Client: The target is a DUF1007 family protein from a Spirochaetales bacterium: MLAFLLLAFVAQVAWAHPHIWISSKAEVVVKHGTVEGFWATWTFDEMFSTVVTAFPHGADGRFSPQTIHAIRTQDFDNLGNYHYFCWVYWNGARLFPTSVSHFETWLVAGGSKAVYRFFVPIHRRIHPGDELTLAMYDDSYYTQILWAKHQPLTGADGAVVRFRPNPGRAYYGGFVIPVEAHLIWEKAP

The starting design is a 65-residue minibinder: VTVEVFVKNDTKDPDDWTEKAVTEDGGTYTVDLSDLEKGEDYTFAIKIESDDTLAQYFLVYVTIA

Predicted complex (target, then binder):
Amino acid sequence: MLAFLLLAFVAQVAWAHPHIWISSKAEVVVKHGTVEGFWATWTFDEMFSTVVTAFPHGADGRFSPQTIHAIRTQDFDNLGNYHYFCWVYWNGARLFPTSVSHFETWLVAGGSKAVYRFFVPIHRRIHPGDELTLAMYDDSYYTQILWAKHQPLTGADGAVVRFRPNPGRAYYGGFVIPVEAHLIWEKAP
Amino acid sequence: VTVEVFVKNDTKDPDDWTEKAVTEDGGTYTVDLSDLEKGEDYTFAIKIESDDTLAQYFLVYVTIA
């Protein structure tokens, strides 16, 4: 009986396995005591990256401005309907990014992996005790987004940063737990 | 890749996670559940970590018949 339940779980996870994998980083921008926003950087798996590498590019993995615009309109702008997979909380209150700016894309790893980079505005003045919570995930689990191991978050001047799984925000039928970056300013920067 | 499994007894100790030993053979990961009590509800957390990213976590809810 118990072995059957483990097999059913494994089968369900395998059947619903995500189709796109992203390693993510965030660079938080703090200026004049204000969280201006953060830069999100997504590095895609090699399989999905073939969608991006099919666009014309140089040997250095760079695209023309016209090609970047085409990639943005074809593959990125629709994510606005899902808040760009960005789950942002200020002192526990959710913010809903409806637009992002400065979309950039290029190839790395010898041209085998695509990168997206974009800026998510927040615009919140920091007071002592304020907390920013960031997570990046697709709650349909079609795209798996995980924090990069190396320097997953930078630029959080004056904050204590902790990464924590949050079972209370489990998604995809309650089976997947987001890992949240918690940034706490004990003093105003 | 590492796989860690944690369990809590939702009936008796709903705030107390304990780690379960995990054995791997041929890409199959196995956990011995013989120490779990019949008639009780359990939550398992499965932590999977590669060299490239921070860990990913899953939940599984089980009742021992």

How does it sit?

Consultant: Its loop around Leu54 lies against target Leu146, Trp147 and Lys149, and the following strand pairs with the backbone of target Phe175 and Ile177. All structures and outcomes here are computed, with none measured experimentally. Substitutions are always in the binder, and residues numbered above 65 are always the target's. Each design builds on the best design so far, and only improvements carry forward.

Client: Take isoleucine in place of Phe58, glutamate in place of Leu59 and aspartate in place of Thr63. Phe58 touches Tyr141 and Val176, Leu59 touches Phe175 and Ile177, and Thr63 has no lasting contact. Is binding worse?

Consultant: Yes, it is predicted to be far worse. Glu59 keeps the old contacts, but Ile58 only grazes the target and the binder shifts. Losing the aromatic ring may contribute.

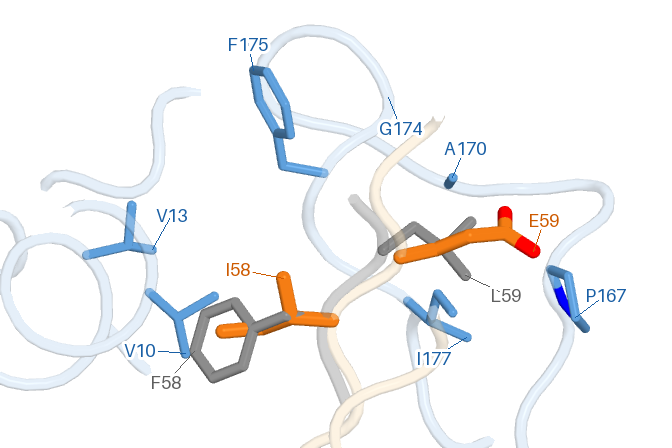
Glutamate in place of Leu59 and isoleucine in place of Phe58 near Phe175 and Ile177, with old side chains gray, new ones orange and target residues blue. Only one of the repeated predictions is pictured each time, with dashes for its possible hydrogen bonds; the text goes by what most predictions agree on, which may be fewer bonds.

Client: Consider glutamate in place of Thr2, aspartate in place of Asn9 and proline in place of Leu54. Only Leu54 engages the target, at Trp147, Lys149 and Phe163. What does this do to affinity?

Consultant: It sharply reduces predicted affinity. Pro54 rests against Leu146 and Lys149 but loses the backbone hydrogen bond with Trp147. Proline has no amide hydrogen to donate, a likely cause.

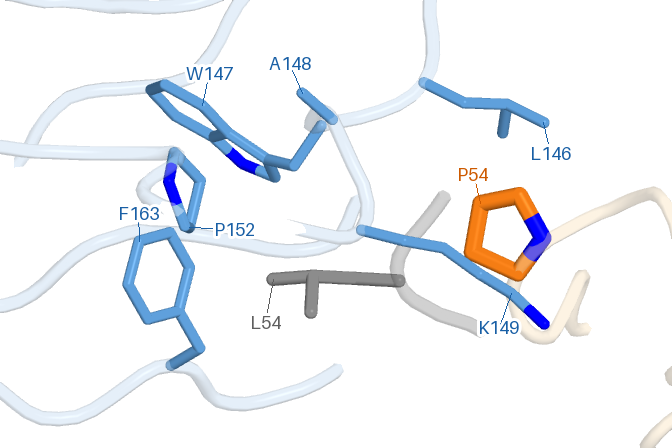
Proline in place of Leu54, beside target Trp147, Lys149 and Phe163.

Client: Is binding gained or reduced with serine in place of Asp13, histidine in place of Thr53 and asparagine in place of Leu59? Asp13 makes no steady contact, Thr53 touches Leu146 and Trp147, and Leu59 meets Phe175 and Ile177.

Consultant: Gained, by prediction, making this the best design so far. His53 adds packing and a hydrogen bond with target Ser23, Asn59 preserves leucine's contacts, and Leu54 now reaches Pro152. A snugger loop may explain it.

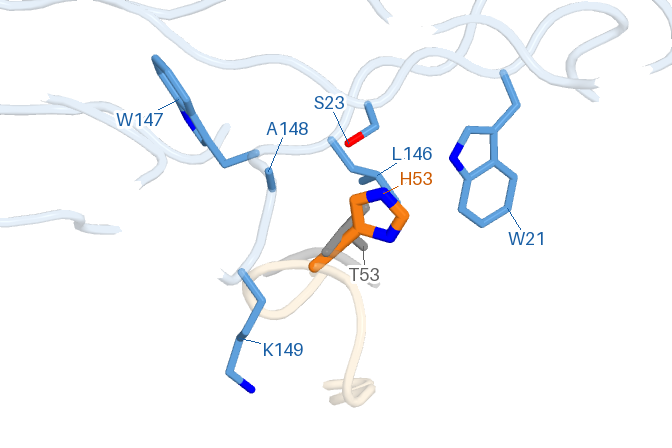
Histidine in place of Thr53, beside target Ser23, Leu146 and Trp147.

Client: Now phenylalanine in place of Gly27, lysine in place of Tyr29 and glutamine in place of Ile48. Only Tyr29 even brushes the target, at its Phe4 and Leu5. Is the effect positive, negative or null?

Consultant: Essentially null in the predictions. None of the new residues holds on to the target, which probably explains it.

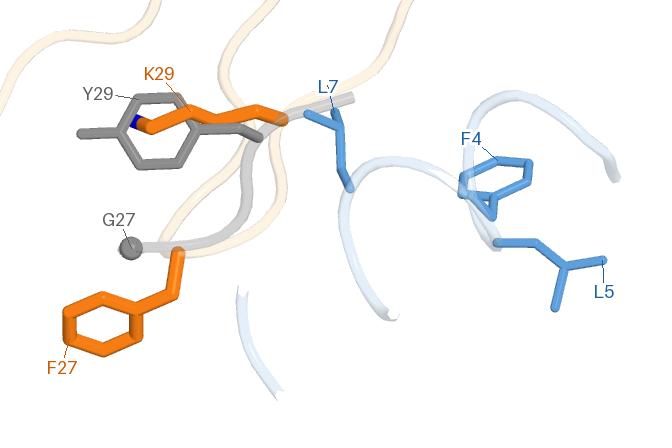
Lysine in place of Tyr29 and phenylalanine in place of Gly27, with target Phe4, Leu5 and Leu7.

Client: Sum up leucine in place of Ile46, phenylalanine in place of Gln56 and glutamine in place of Tyr57. Ile46 currently has no stable contact, Gln56 touches Leu146, and Tyr57 covers Pro165, Ile177 and Val179.

Consultant: A steep predicted decline. Leu46 reaches target Phe9 and Phe56 stays on Leu146, but Gln57 retains only Ile177. Glutamine probably cannot cover that hydrophobic patch as a ring does.

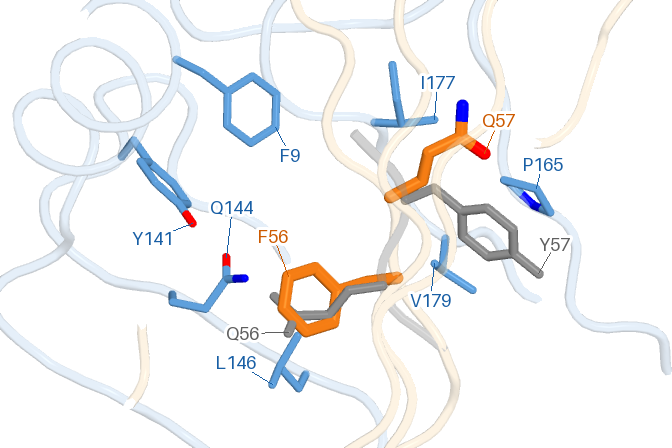
Glutamine in place of Tyr57 and phenylalanine in place of Gln56, with target Leu146, Pro165 and Val179.

Client: Is binding worse with glycine in place of Leu33, asparagine in place of His53 and glutamate in place of Gln56? Leu33 grazes target Leu2, His53 bonds to target Ser23, and Gln56 touches Leu146.

Consultant: No, predicted binding is comparable. Asn53 still hydrogen-bonds to target Ser23 and adds a bond to Trp147's backbone, while Glu56 bonds to Gln144. Asparagine seems an adequate stand-in for histidine.

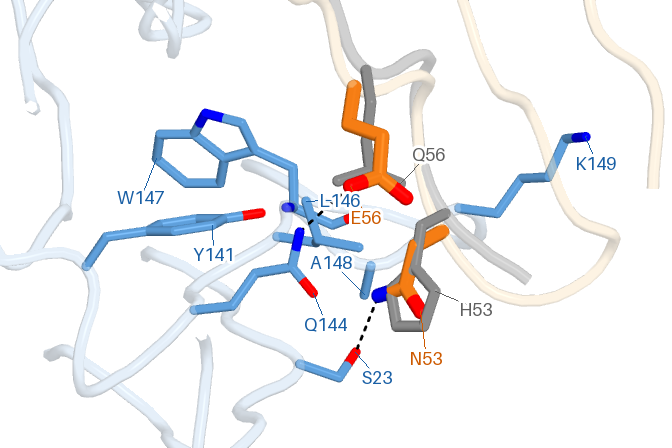
Asparagine in place of His53 and glutamate in place of Gln56, with target Ser23, Gln144 and Trp147.

Client: What happens to affinity with proline in place of Leu54, phenylalanine in place of Asn59 and arginine in place of Tyr61? The originals hydrogen-bond to the backbone of Trp147, Phe175 and Gly174, respectively.

Consultant: Predicted affinity drops greatly. The binder cannot be placed reliably, so its contacts are unknown. Proline is again a suspect, though the other substitutions may share the blame.

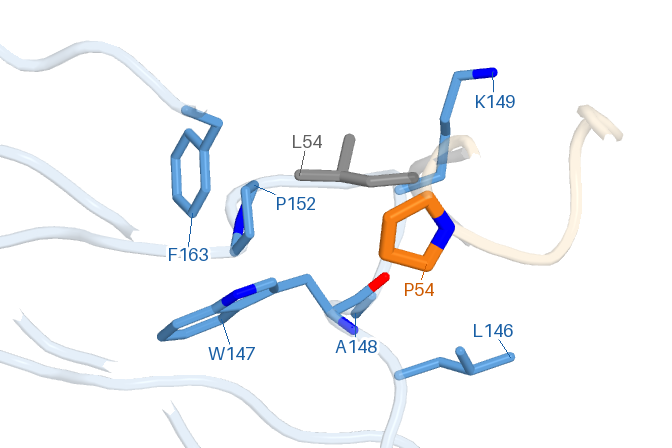
Proline in place of Leu54, overlaid on the earlier design's pose beside target Trp147 and Phe163.

Client: Take leucine in place of Val31, glutamine in place of Asp52 and tyrosine in place of Asn59. Val31 skims target Phe4, while the others pair with the backbone of Lys149 and Phe175. Is binding gained or reduced?

Consultant: Neither; computed binding is about unchanged. Both backbone bonds survive and Tyr59 adds contact with Pro167. Main-chain bonding may be why these replacements are tolerated.

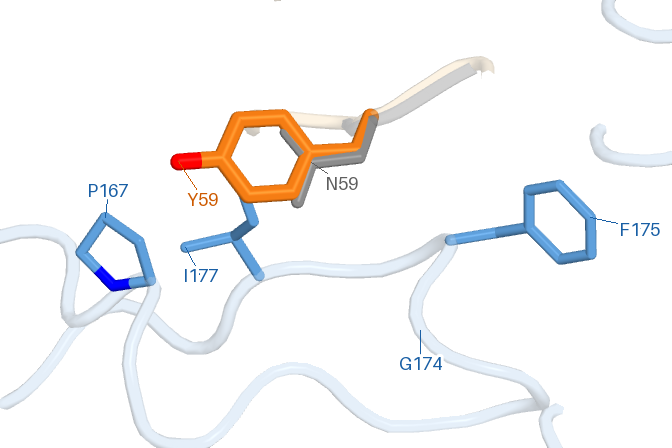
Tyrosine in place of Asn59, beside target Pro167, Phe175 and Ile177.

Client: Consider leucine in place of Val31, glutamate in place of Asp51 and phenylalanine in place of Ala55. The originals just brush target Phe4, Lys149 and Val179, respectively. Positive, negative or null?

Consultant: Negative for predicted affinity. Leu31 meets target Leu7, and Phe55 covers Phe163, Pro165 and Val179, but Tyr57 loses Val179. The new ring may compete with Tyr57 for space.

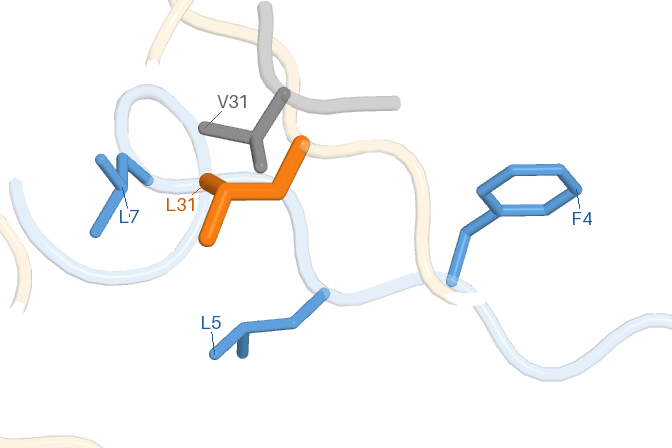
Leucine in place of Val31, with target Phe4, Leu5 and Leu7.

Client: Briefly assess arginine in place of Tyr29, methionine in place of Ile46 and glutamate in place of Leu54. Only Leu54 has firm contacts, with Trp147, Lys149, Pro152 and Phe163.

Consultant: A large predicted decline. Glu54 keeps the backbone bond but touches only Trp147, and neighboring loop bonds disappear. A charged group probably suits this largely hydrophobic spot poorly.

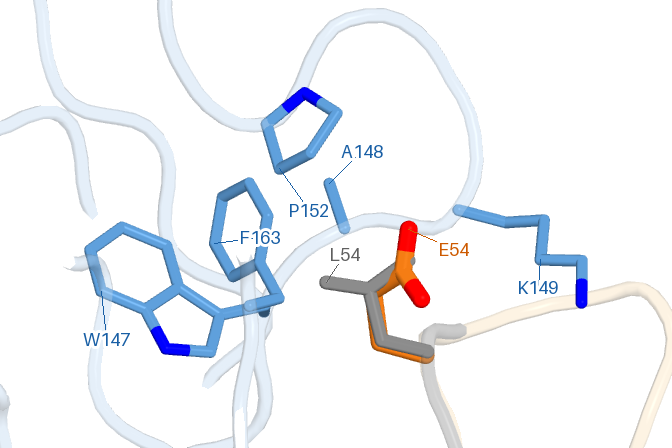
Glutamate in place of Leu54, beside target Trp147, Pro152 and Phe163.

Client: Is binding worse with valine in place of Gly27, proline in place of Val31 and tryptophan in place of His53? The first two make little or no contact; His53 meets target Ser23, Leu146 and Trp147.

Consultant: No, the predictions are comparable. Trp53 keeps only Leu146, while binder Phe58 and Val60 gain contact with Phe175, perhaps compensating.

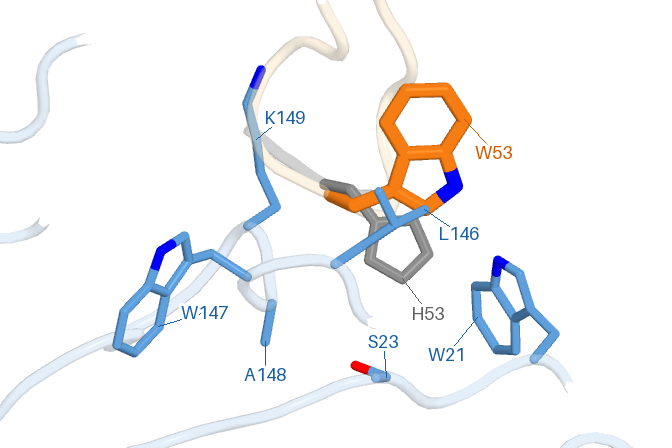
Tryptophan in place of His53, with target Trp21, Ser23 and Leu146.

Client: Now threonine in place of Leu33, valine in place of Ile46 and aspartate in place of Glu49. Leu33 grazes target Leu2, and the others currently lack steady contacts. What does this do to affinity?

Consultant: It raises predicted affinity, and this becomes the best design so far. Val46 meets target Phe9, Asp49 forms a salt bridge with Lys149, and Thr33 skims target Ala3. The shorter side chains may fit better, though none can be credited alone.

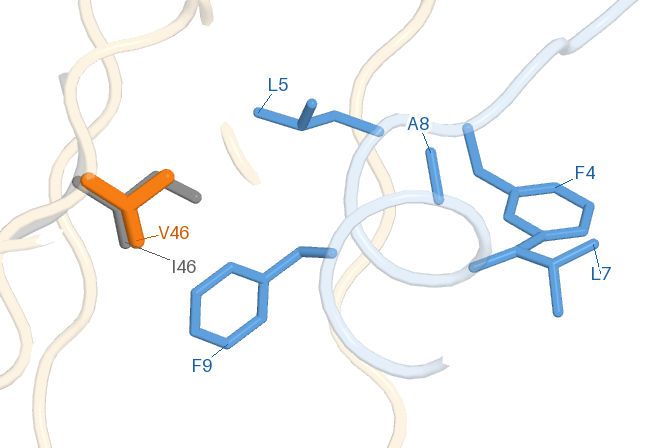
Valine in place of Ile46, with target Leu7 and Phe9.

Client: Is binding gained or reduced with phenylalanine in place of His53, aspartate in place of Ala55 and tyrosine in place of Phe58? Here His53 touches Leu146, Ala55 grazes Val179, and Phe58 rests on Val176.

Consultant: Gained, in the predictions, so all three carry forward. Phe53 lies against target Ser23 and Leu146, while Asp55 makes only glancing contact. Tyr58 keeps Val176, adds Phe175 and hydrogen-bonds to Gln144. Its hydroxyl plausibly supplies a polar anchor without sacrificing ring packing.

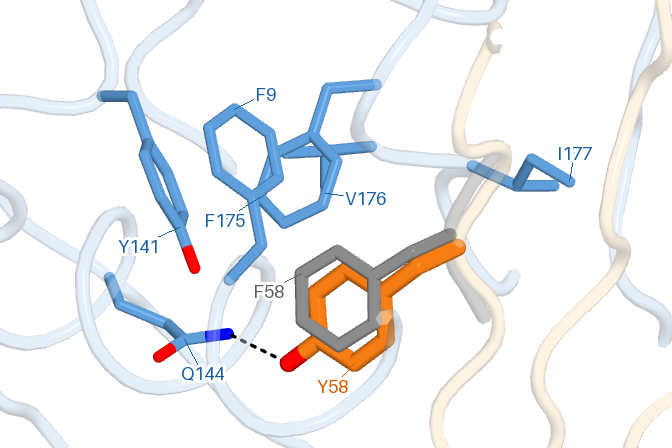
Tyrosine in place of Phe58, beside target Gln144, Phe175 and Val176.

Client: Take valine in place of Thr30, serine in place of Phe44 and asparagine in place of Asp52. Thr30 brushes target Ala3 and Phe4, Phe44 has no steady target partner, and Asp52 pairs with Lys149's backbone. Positive, negative or null?

Consultant: Strongly negative, as modelled. Asn52 keeps its bond, though binder Tyr61 loses Gly174. The contacts hardly explain so large a drop; removing Phe44 might weaken the binder's own fold.

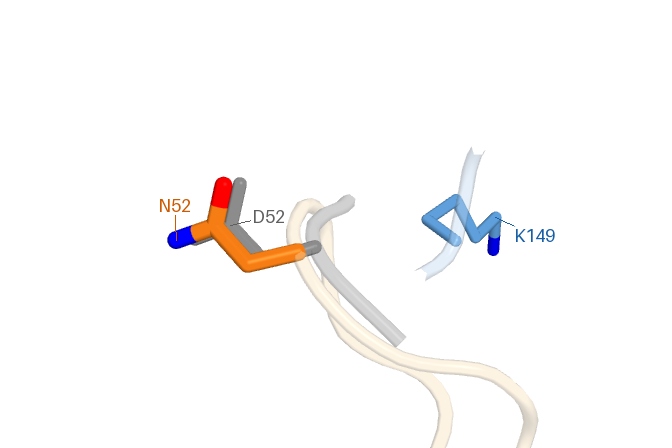
Asparagine in place of Asp52, beside target Lys149.

Client: Sum up isoleucine in place of Val31, methionine in place of Tyr58 and threonine in place of Asn59. Val31 now touches target Leu7, Tyr58 bonds to Gln144, and Asn59 pairs with Phe175.

Consultant: A severe predicted decline. Thr59 keeps the pairing, but Ile31 loses its contact and Met58 only skims the surface. Losing tyrosine's ring and hydroxyl is a likely contributor.

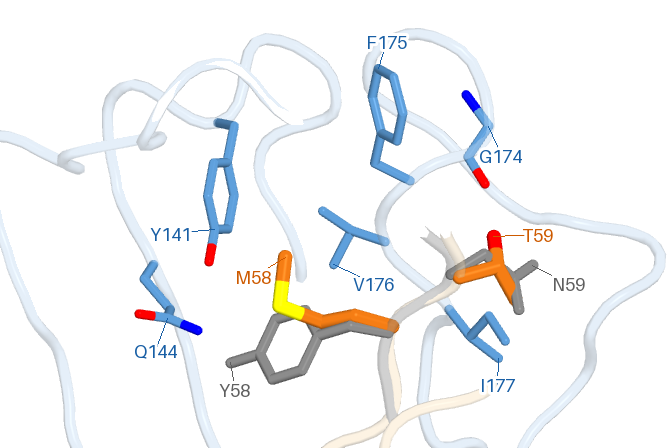
Methionine in place of Tyr58 and threonine in place of Asn59, with target Gln144 and Phe175.

Client: Is binding worse with phenylalanine in place of Val46, tryptophan in place of Gln56 and leucine in place of Tyr58? Val46 now grazes target Leu7, Gln56 touches Leu146, and Tyr58 meets Gln144, Phe175 and Val176.

Consultant: Yes, it is expected to be worse. Trp56 adds contact with target Trp21 and Gln144, but Leu58 retains only Val176 and Phe46 finds no lasting partner. The added packing apparently cannot make up for the losses.

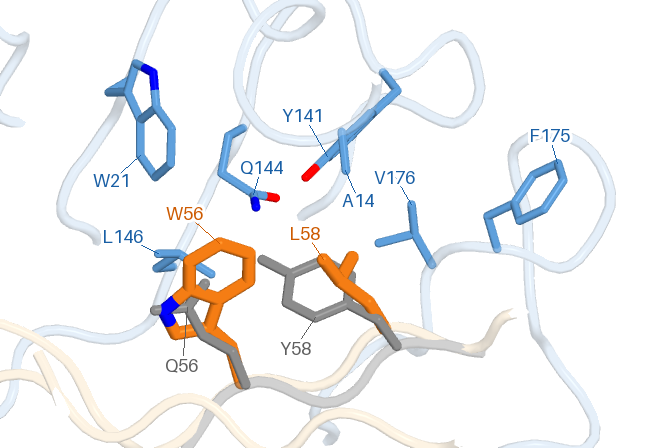
Leucine in place of Tyr58 and tryptophan in place of Gln56, with target Trp21, Gln144 and Val176.

Client: What happens to affinity with glutamate in place of Asp51, alanine in place of Phe53 and tyrosine in place of Asn59? Asp51 brushes Lys149 and His150, Phe53 touches target Ser23 and Leu146, and Asn59 meets Phe175 and Ile177.

Consultant: Predicted affinity falls. Tyr59 adds Pro167, but Ala53 keeps only Leu146. Since Tyr59 appears earlier in a neutral design, the small alanine or Glu51 seems the likelier cause.

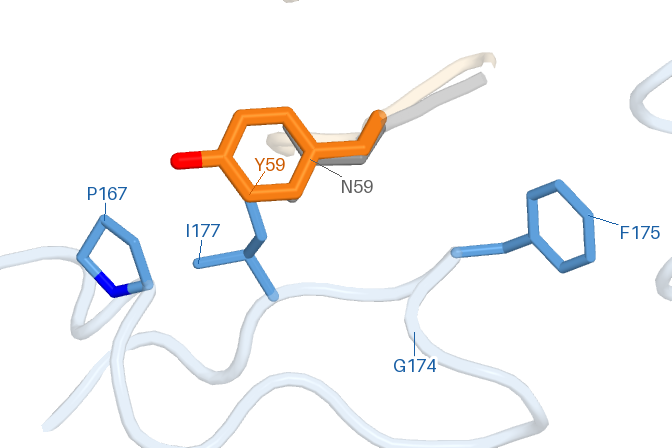
Tyrosine in place of Asn59, with target Pro167, Gly174 and Ile177.

Client: Which design is best overall?

Consultant: The one combining Ser13, Thr33, Val46, Asp49, Phe53, Asp55, Tyr58 and Asn59. It has a confidently modelled interface and is predicted to bind far better than the start: VTVEVFVKNDTKSPDDWTEKAVTEDGGTYTVDTSDLEKGEDYTFAVKIDSDDFLDQYYNVYVTIA

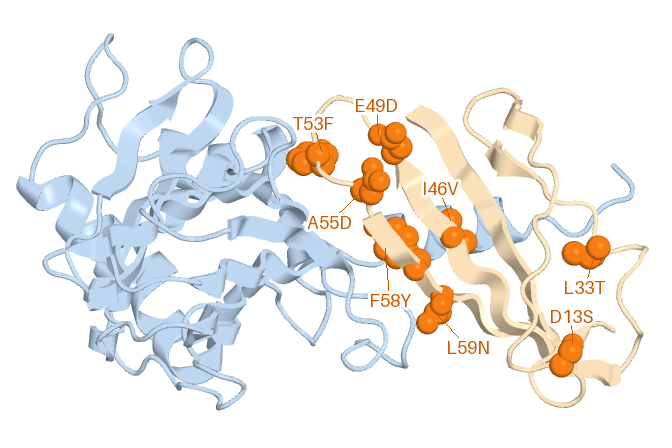
The final complex, with the target pale blue, the binder pale orange and side chains that differ from the start as orange spheres.

Client: What does this target want from a binder?

Consultant: The predictions favor backbone pairing from binder positions 52, 54, 57 and 59 to target Lys149, Trp147, Ile177 and Phe175, respectively. On that frame, they favor leucine at 54 against Trp147, Pro152 and Phe163, tyrosine at 57 across Pro165, Ile177 and Val179, and an aromatic ring at 58, preferably tyrosine reaching Gln144. Aspartate at 49 complements Lys149. Position 53 accepts several medium or large side chains, with phenylalanine in the best design, and 59 accommodates asparagine or, in one setting, tyrosine.

They disfavor proline or glutamate at 54, removing the rings at 57 or 58, and possibly bulk at 55 or loss of binder Phe44. Because the substitutions come in groups, each of these preferences remains an inference.